# A nanobody against a Brevibacillus NUDIX hydrolase

The only tryptophan in this Brevibacillus NUDIX hydrolase sequence lay on a strand at the site studied here, a surface it shared with charged side chains and a glycine-rich loop. The binder was a 114-residue nanobody, numbered sequentially rather than by an antibody scheme. Every structure and binding outcome below was computed, not measured.

Target: MELLHVNVAYVLLYDPDADKVLMVQNEEHWSLPGGKREAGELLCDAAKREAMEETGLSVQVGQIVHVSEKVIGREFATFVTFMGEIVGGELGTTDSEIQASGKALPKQKS

Starting nanobody: QVQLVESGGGLVQVGGSLRLSCVVSGSSFKYAILGWYRQAPGKRREMVADITGSDITDYAGSVKGRFTISRDNAKKTSYLQMNNVKPEDTGVYYCRLLNSVSYWGQGTQVTVSS

Folding the sequences together gives this model.
């Protein structure tokens, strides 16, 4: 049985003053801004588009900082997280199911 | 031009209460993340509380249960209600508005005395 391959792009937008990353809330669930890549789209462009759609912010994406894979149902999903920088826009959303918020980053071992 | 004007600081006795206000002008307010930060002498500025445009709040552990952040979108105002204050709450309190960039107020002094 053949799995459908999907690619998901996220962007990590860090606020050093709060020591938090910008998250979006879909009902009760928090995630980084992001979503599935559309046909003909590079992952970096998907990250920028999803950030604008979900937060109202224009972002520039830099290096990939995390990659993971998971089989979800009949999908083989690859998740790619880019480091991002806010370059414009205003916080707001056209997606009534998603709201922008800041969250504290957990401390990491070096 | 964006302006944030804090008020309500001053001297308060240990265990007392104080309410800080921050009036914002010149910026989109509704979806901005509003915050209160403080800086004690010799320390770095630290987050105290923040609130999203959908009224989701977060607090520093040291103030949780004692302080409450709120917002009034009609008045473009952020509030910090400080209850049961302690000596370690002494410092300069800054209002923050976060959109694509951060805007900061000039700060208001809070001094907790015994």
């Amino acid at each position: 049985m053949e799995l459908l391959h999907v690619n998901v792009a996220y962007v990590l937008l860090y606020d050093p003053d709060a020591d938090k990353v910008l998250m979006v809330q879909n009902e009760e669930h928090w995630s980084l801004p992001g979503g599935k890549r559309e046909a003909g789209e590079l992952l970096c462009d998907a990250a920028k588009r999803e950030a604008m759609e979900e937060t109202g912010l224009s972002v520039q994406v830099g290096q990939i900082v995390h990659v993971s894979e998971k089989v979800i149902g009949r999908e083989f999903a690859t998740f790619v997280t880019f480091m991002g920088e806010i370059v414009g826009g205003e916080l707001g959303t056209t997606d009534s199911e998603i709201q922008a918020s800041g969250k504290a980053l957990p401390k990491q071992k070096s | 031009q964006v302006q944030l004007v804090e008020s309500g600081g001053g001297l308060v006795q240990v265990g007392g209460s104080l309410r800080l206000s921050c009036v914002v002008s010149g910026s989109s307010f509704k979806y901005a993340i509003l915050g209160w930060y403080r800086q004690a002498p010799g320390k770095r500025r630290e987050m105290v509380a923040d609130i999203t445009g959908s009224d989701i709040t977060d607090y520093a552990g040291s103030v949780k249960g004692r302080f409450t952040i709120s917002r009034d979108n009609a008045k473009k105002t952020s509030y910090l209600q400080m209850n049961n204050v302690k000596p370690e709450d002494t410092g300069v309190y800054y209002c923050r508005l976060l959109n694509s960039v951060s805007y900061w107020g000039q700060g208001t002094q809070v001094t907790v005395s015994s």

Each mutant was made from the best design so far, the incumbent, and compared with it. Substituted residues belong to the nanobody, and the partners they touched belong to the target.

## 1. Ser28Thr and Thr52Ser

Ser28 in CDR1 grazed the target's Glu90, and Thr52 in CDR2 rested against Ser101. Predicted affinity fell steeply. The model found no reliable placement for the mutant, leaving it unclear why such conservative substitutions cost so much.

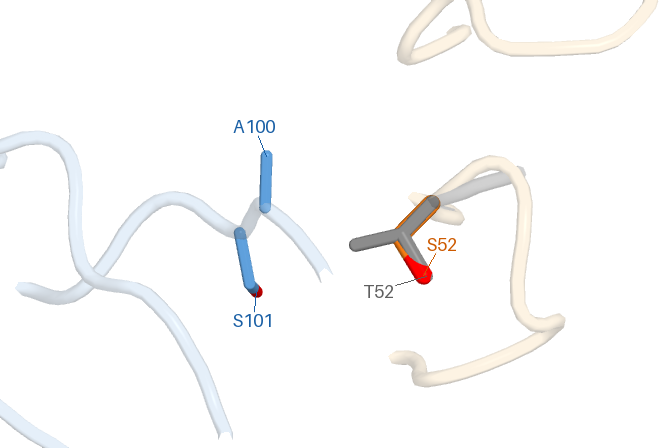
Thr52Ser overlaid on the earlier pose near Ala100 and Ser101, with the old side chain gray, the new one orange and target residues blue. In every panel, a dashed line is a polar contact in that particular model; the discussion ignores those that don't recur across predictions.

## 2. Asn99Ser and Ser100Phe

In CDR3, Asn99 lay against Glu90 and hydrogen-bonded to the Leu91 backbone, while Ser100 touched Gly88 and bonded to the Gly89 backbone. The mutant was far less likely to bind, by the model, and had no dependable pose. A shorter residue at 99 and a ring without a hydrogen-bonding group at 100 may have loosened the hold on this loop.

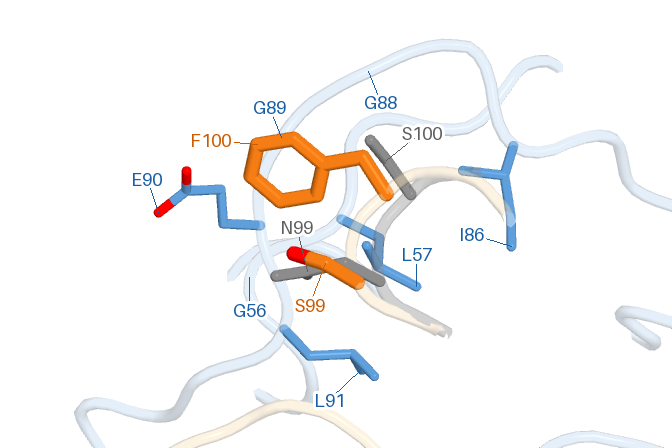
Asn99Ser and Ser100Phe overlaid on the earlier pose beside Gly88, Gly89, Glu90 and Leu91.

## 3. Ile56Phe and Ser100Glu

Ile56 in CDR2 leaned on Trp30, and Ser100 held the Gly89 backbone. Together the substitutions were expected to hurt greatly. No convincing complex emerged, though one possibility is that glutamate brought an unwelcome charge close to the target's Glu90.

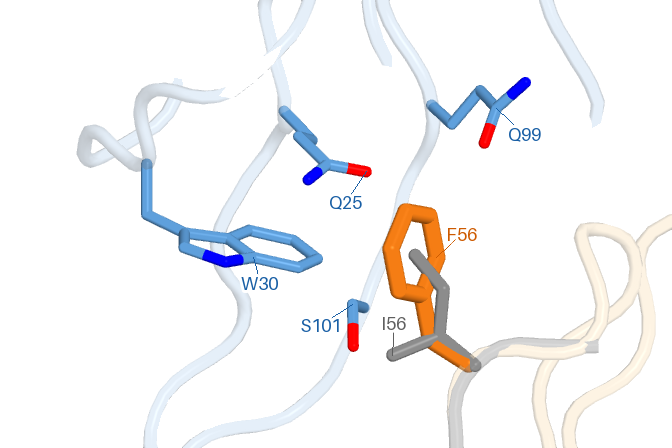
Ile56Phe overlaid on the earlier pose near Trp30, Gln99 and Ser101.

## 4. Ser54Ala and Asp58Glu

In CDR2, Ser54 hydrogen-bonded to Gln99, and Asp58 formed a salt bridge with Lys20. This mutant was predicted to bind worse. Ala54, lacking a hydroxyl, only brushed Ser101, while Glu58 skimmed Lys20 and residues 103 to 105 without forming the bridge. Keeping the charge was apparently not enough to preserve the ion pair.

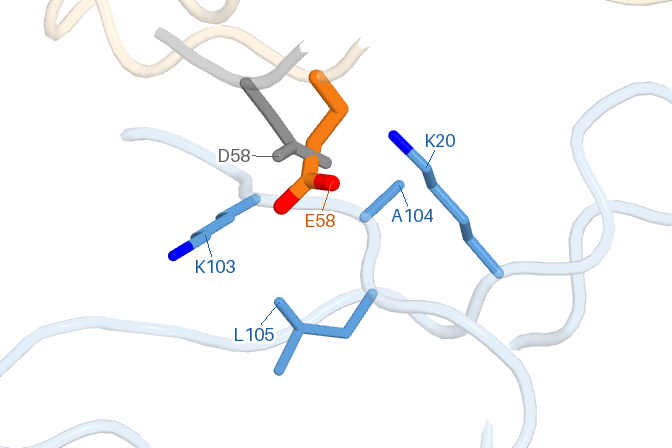
Asp58Glu beside Lys20, Lys103, Ala104 and Leu105.

## 5. Tyr31Gln and Ser100His

Tyr31 in CDR1 covered Leu91 and Gly92, and Ser100 sat against Gly88. Predicted affinity was essentially unchanged. Gln31 retained only the Gly92 contact, while His100 lay along Gly88 and Gly89 and kept the backbone hydrogen bond. Position 100 could therefore accommodate a larger polar residue.

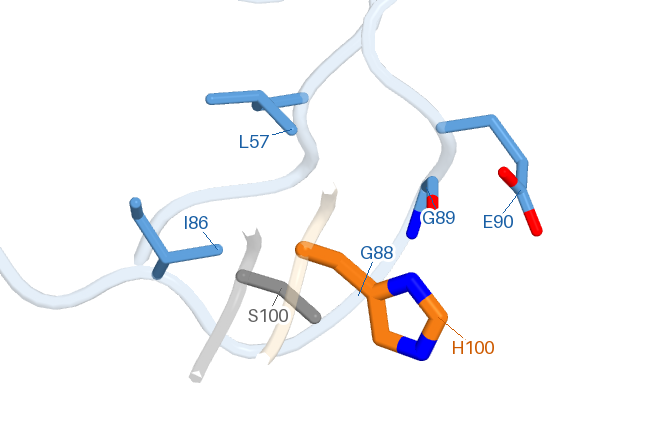
Ser100His beside Gly88, Gly89 and Glu90.

## 6. Ala32Ser and Thr52Leu

Ala32 in CDR1 made glancing contact with Leu91, and Thr52 met Ser101. Predicted affinity rose, and the mutant became the incumbent. Leu52 still rested on Ser101, Ser32 had no persistent partner, and the nanobody's Ser28 gained a hydrogen bond to Glu90. A small shift of CDR1 may have contributed, but neither substitution could be credited alone.

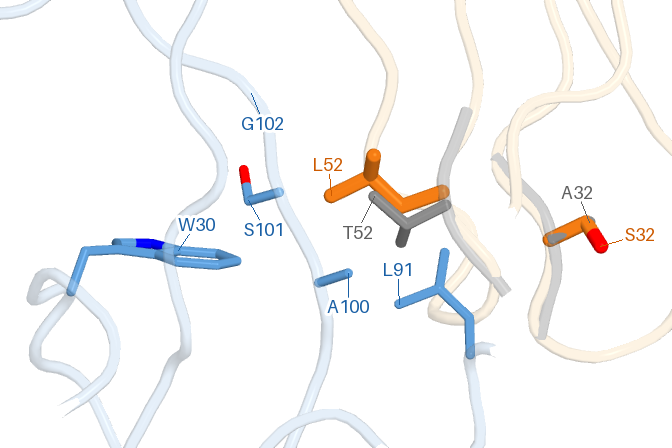
Thr52Leu and Ala32Ser with Trp30, Leu91 and Ser101.

## 7. Leu52Tyr and Ser100Thr

Leu52 lay against Ser101, and Ser100 bonded to the Gly89 backbone. The model rated this mutant much less likely to bind. Thr100 kept the serine's contacts, whereas Tyr52 left Ser101 and hydrogen-bonded to Lys20. The ring may have been too large for its place, although a cost from threonine's branch could not be excluded.

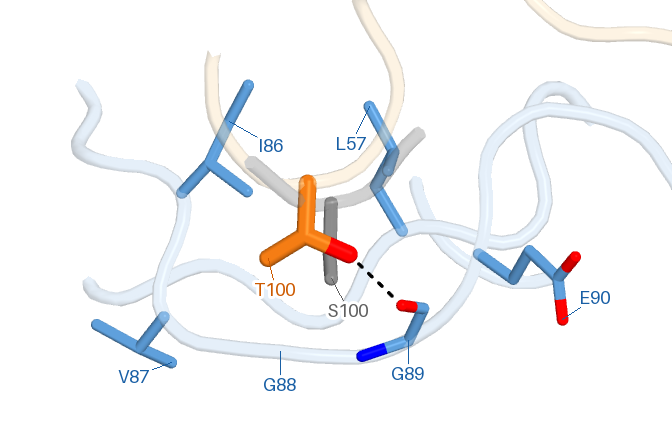
Ser100Thr beside Ile86, Gly88 and Gly89.

## 8. Asp50Gly and Asp58Ile

Both CDR2 aspartates formed salt bridges with Lys20. Replacing them was expected to hurt severely, and the model could not place the nanobody with any assurance. Neither glycine nor isoleucine can balance a lysine's charge, which probably explained the loss.

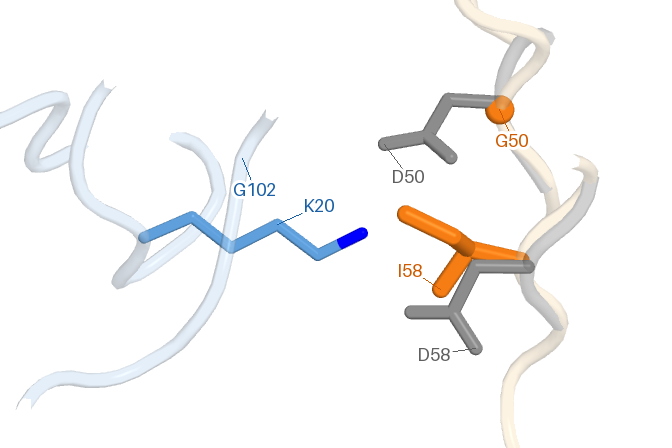
Asp50Gly and Asp58Ile overlaid on the earlier pose near Lys20 and Gly102.

## 9. Asp50Ser and Ser100Thr

Asp50 paired with Lys20, and Ser100 touched the glycine-rich loop. Predicted affinity dropped sharply, with no trustworthy pose. Since Thr100 had kept its contacts in mutant 7, the missing charge at 50 was the likelier cause, though both mutants carrying Thr100 fared poorly.

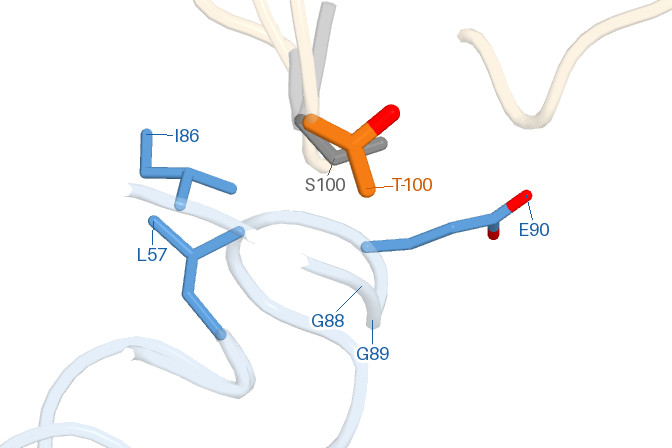
Ser100Thr near Gly88, Gly89 and Glu90.

## 10. Ser28Glu and Ile56Phe

Ser28 now hydrogen-bonded to Glu90, and Ile56 touched Trp30. The mutant was less likely to bind, by the model. Phe56 kept Trp30 and also reached Gln99, but Glu28 lay against Glu90 without the hydrogen bond. Repulsion between the carboxylates was a plausible cause.

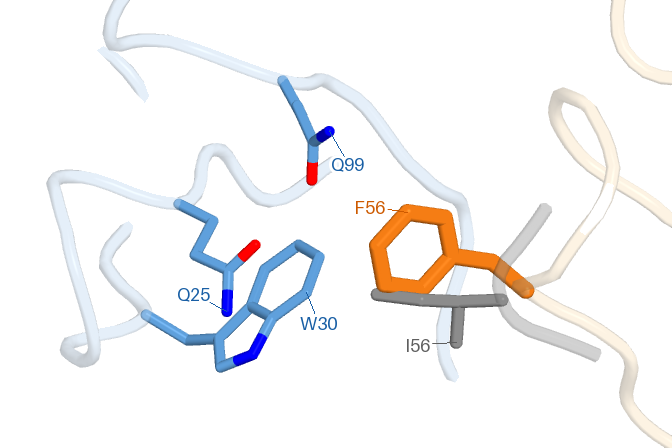
Ile56Phe beside Gln25, Trp30 and Gln99.

## 11. Tyr31Asn and Leu52Val

In the incumbent, Tyr31 rested on Gly92 and Leu52 on Ser101. This pair was predicted to bind better and was carried forward. Asn31 settled against Leu91, while Val52 made only faint contact with Ser101. Smaller side chains may have eased the fit, but the contacts offered no clear explanation.

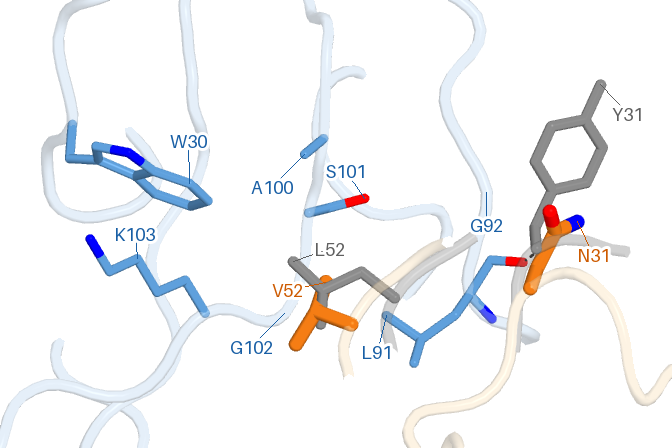
Tyr31Asn and Leu52Val with Leu91, Gly92 and Ser101.

## 12. Val52Asp and Leu98Met

Val52 grazed Ser101, and Leu98 in CDR3 lightly touched Asp15 and Leu91. Predicted affinity held about level, so the incumbent stayed. Asp52 lay against Ser101 and hydrogen-bonded to it, Met98 only brushed Leu91, and the nanobody's Ile56 lost Trp30. The gain and loss may have cancelled.

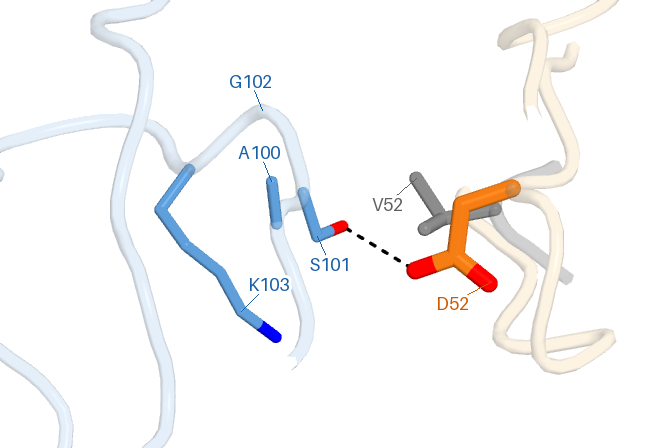
Val52Asp beside Ala100, Ser101 and Lys103.

## 13. Val52Asn and Ile56Tyr

Val52 had little hold on Ser101, and Ile56 leaned on Trp30. Predicted affinity rose, making this mutant the incumbent. Asn52 rested on Ser101 and hydrogen-bonded to Gln99 and the Ala100 backbone. Tyr56 spanned Trp30 and Ser101 and hydrogen-bonded to Lys103, which phenylalanine, without a hydroxyl, could not do.

Elsewhere, the nanobody's Ile33, Tyr37 and Ser54 gained contact with Ser101, Ala18 and Gln99, respectively. Both new side chains seemed to suit this polar strand, though their contributions were not separated.

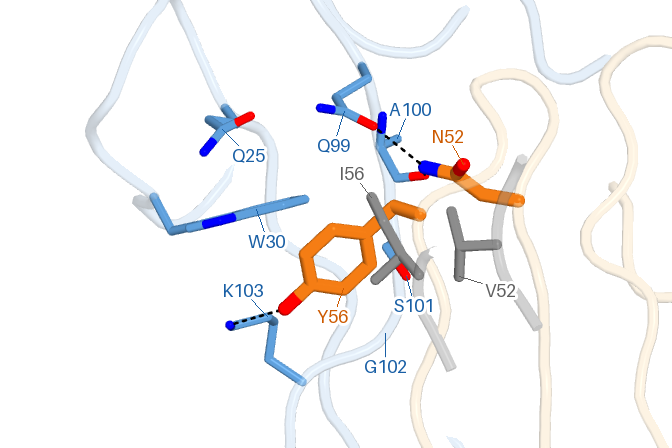
Val52Asn and Ile56Tyr with Trp30, Gln99, Ala100, Ser101 and Lys103.

## 14. Ser28Asp and Ile33Tyr

In CDR1, Ser28 bonded to Glu90, and Ile33 touched both Leu91 and Ser101. The mutant was predicted to bind far worse. Asp28 had no lasting partner, and Tyr33 kept only Leu91. The nanobody's Asn31 also came away from Leu91, and Asn52 from Ser101. Charge repulsion at 28 and crowding at 33 may both have contributed.

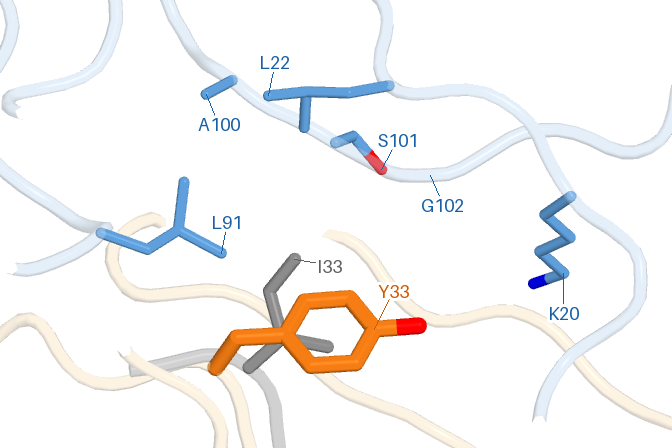
Ile33Tyr among Lys20, Leu22, Leu91 and Ser101.

## 15. Asp58Lys and Arg96Lys

Asp58 paired with Lys20, while Arg96 in CDR3 formed salt bridges with Asp15 and Asp17. Predicted affinity fell heavily, and no credible pose remained. Lys58 would have faced a like charge, and Lys96 lacked the broad guanidinium group that lets arginine span neighbouring carboxylates. Either could have been responsible.

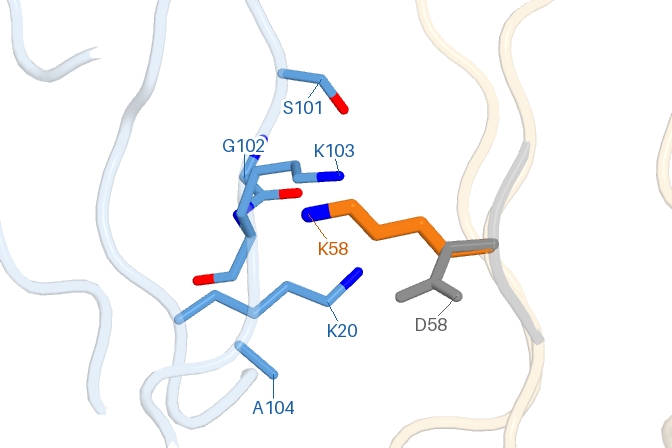
Asp58Lys overlaid on the earlier pose near Lys20 and Lys103.

## 16. Asn99Tyr and Ser100Met

Asn99 lay along Glu90 and Leu91, bonding to the latter's backbone, and Ser100 bonded to that of Gly89. The substitutions were expected to hurt considerably. Tyr99 reached Asp15, Val21, Leu22, Ile86 and Leu91, and Met100 moved to Glu90 and Leu91, but neither kept its hydrogen bond.

The nanobody's Asn31 also lost Leu91, Asn52 its bond to Gln99, and Tyr56 its contact with Ser101. The new hydrophobic contacts seemed to come at the price of a displaced interface.

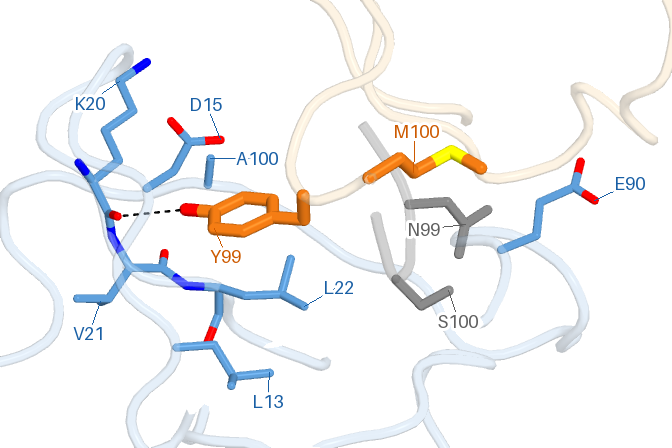
Asn99Tyr and Ser100Met near Asp15, Val21, Leu22 and Glu90, with the old binder overlaid on the new pose.

## 17. Asn99His and Ser100Gln

Asn99 and Ser100 held the backbones of Leu91 and Gly89, respectively. By the model, this mutant was much less likely to bind. His99 preserved the asparagine's contacts, but Gln100 touched Gly88 without bonding to Gly89, and the nanobody's Tyr37 lost Ala18. The missing hydrogen bond was a likely factor, though the bulk of His99 may also have mattered.

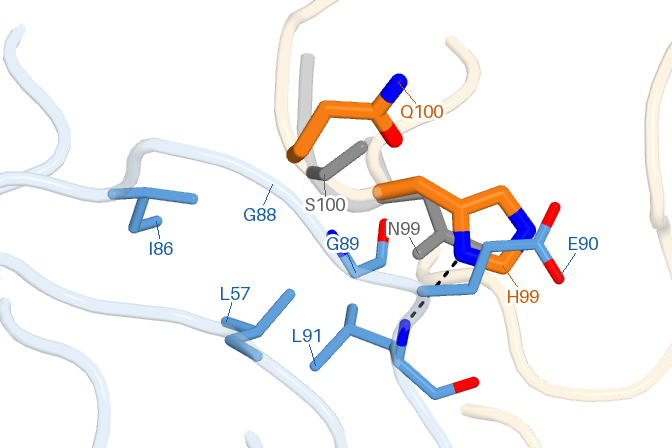
Asn99His and Ser100Gln beside Gly88, Gly89, Glu90 and Leu91.

## The resulting design

Mutant 13 was the best overall. It differed from the start by Tyr31Asn, Ala32Ser, Thr52Asn and Ile56Tyr, and was predicted to bind far better, through a confidently modelled interface.

Final nanobody: QVQLVESGGGLVQVGGSLRLSCVVSGSSFKNSILGWYRQAPGKRREMVADINGSDYTDYAGSVKGRFTISRDNAKKTSYLQMNNVKPEDTGVYYCRLLNSVSYWGQGTQVTVSS

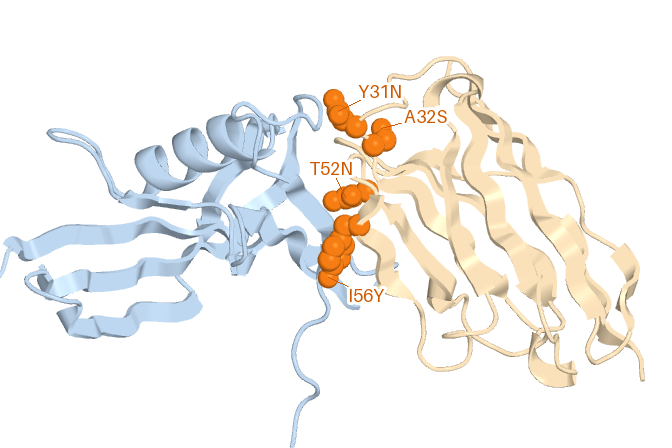
The final complex, with the target pale blue, the nanobody pale orange and the side chains that differ from the start as orange spheres.

## What the target wanted

The predictions favored matched charges. The nanobody's Asp50 and Asp58 paired with the target's Lys20, and Arg96 with Asp15 and Asp17. Framework residues Arg45, Tyr37 and Trp104 also met Asp17, the first through a salt bridge.

Along the target's loop from Gly88 to Gly92, they favored compact polar side chains: Ser28 bonding to Glu90, Asn31 against Leu91, and Asn99 and Ser100 bonding to the backbone, with histidine tolerated at 100. Ile33 supplied a modest hydrophobic link between Leu91 and Ser101. Around Trp30 and the strand from Gln99 to Lys103, the preferred combination was an amide at 52, serine at 54 and a hydroxyl-bearing ring at 56.

Because substitutions came in pairs, the cautions were inferences. The predictions argued against removing, lengthening or reversing the acids facing Lys20, placing acids near Glu90, putting large rings at 33, 52 or 99, and trading the CDR3 hydrogen bonds for bulk.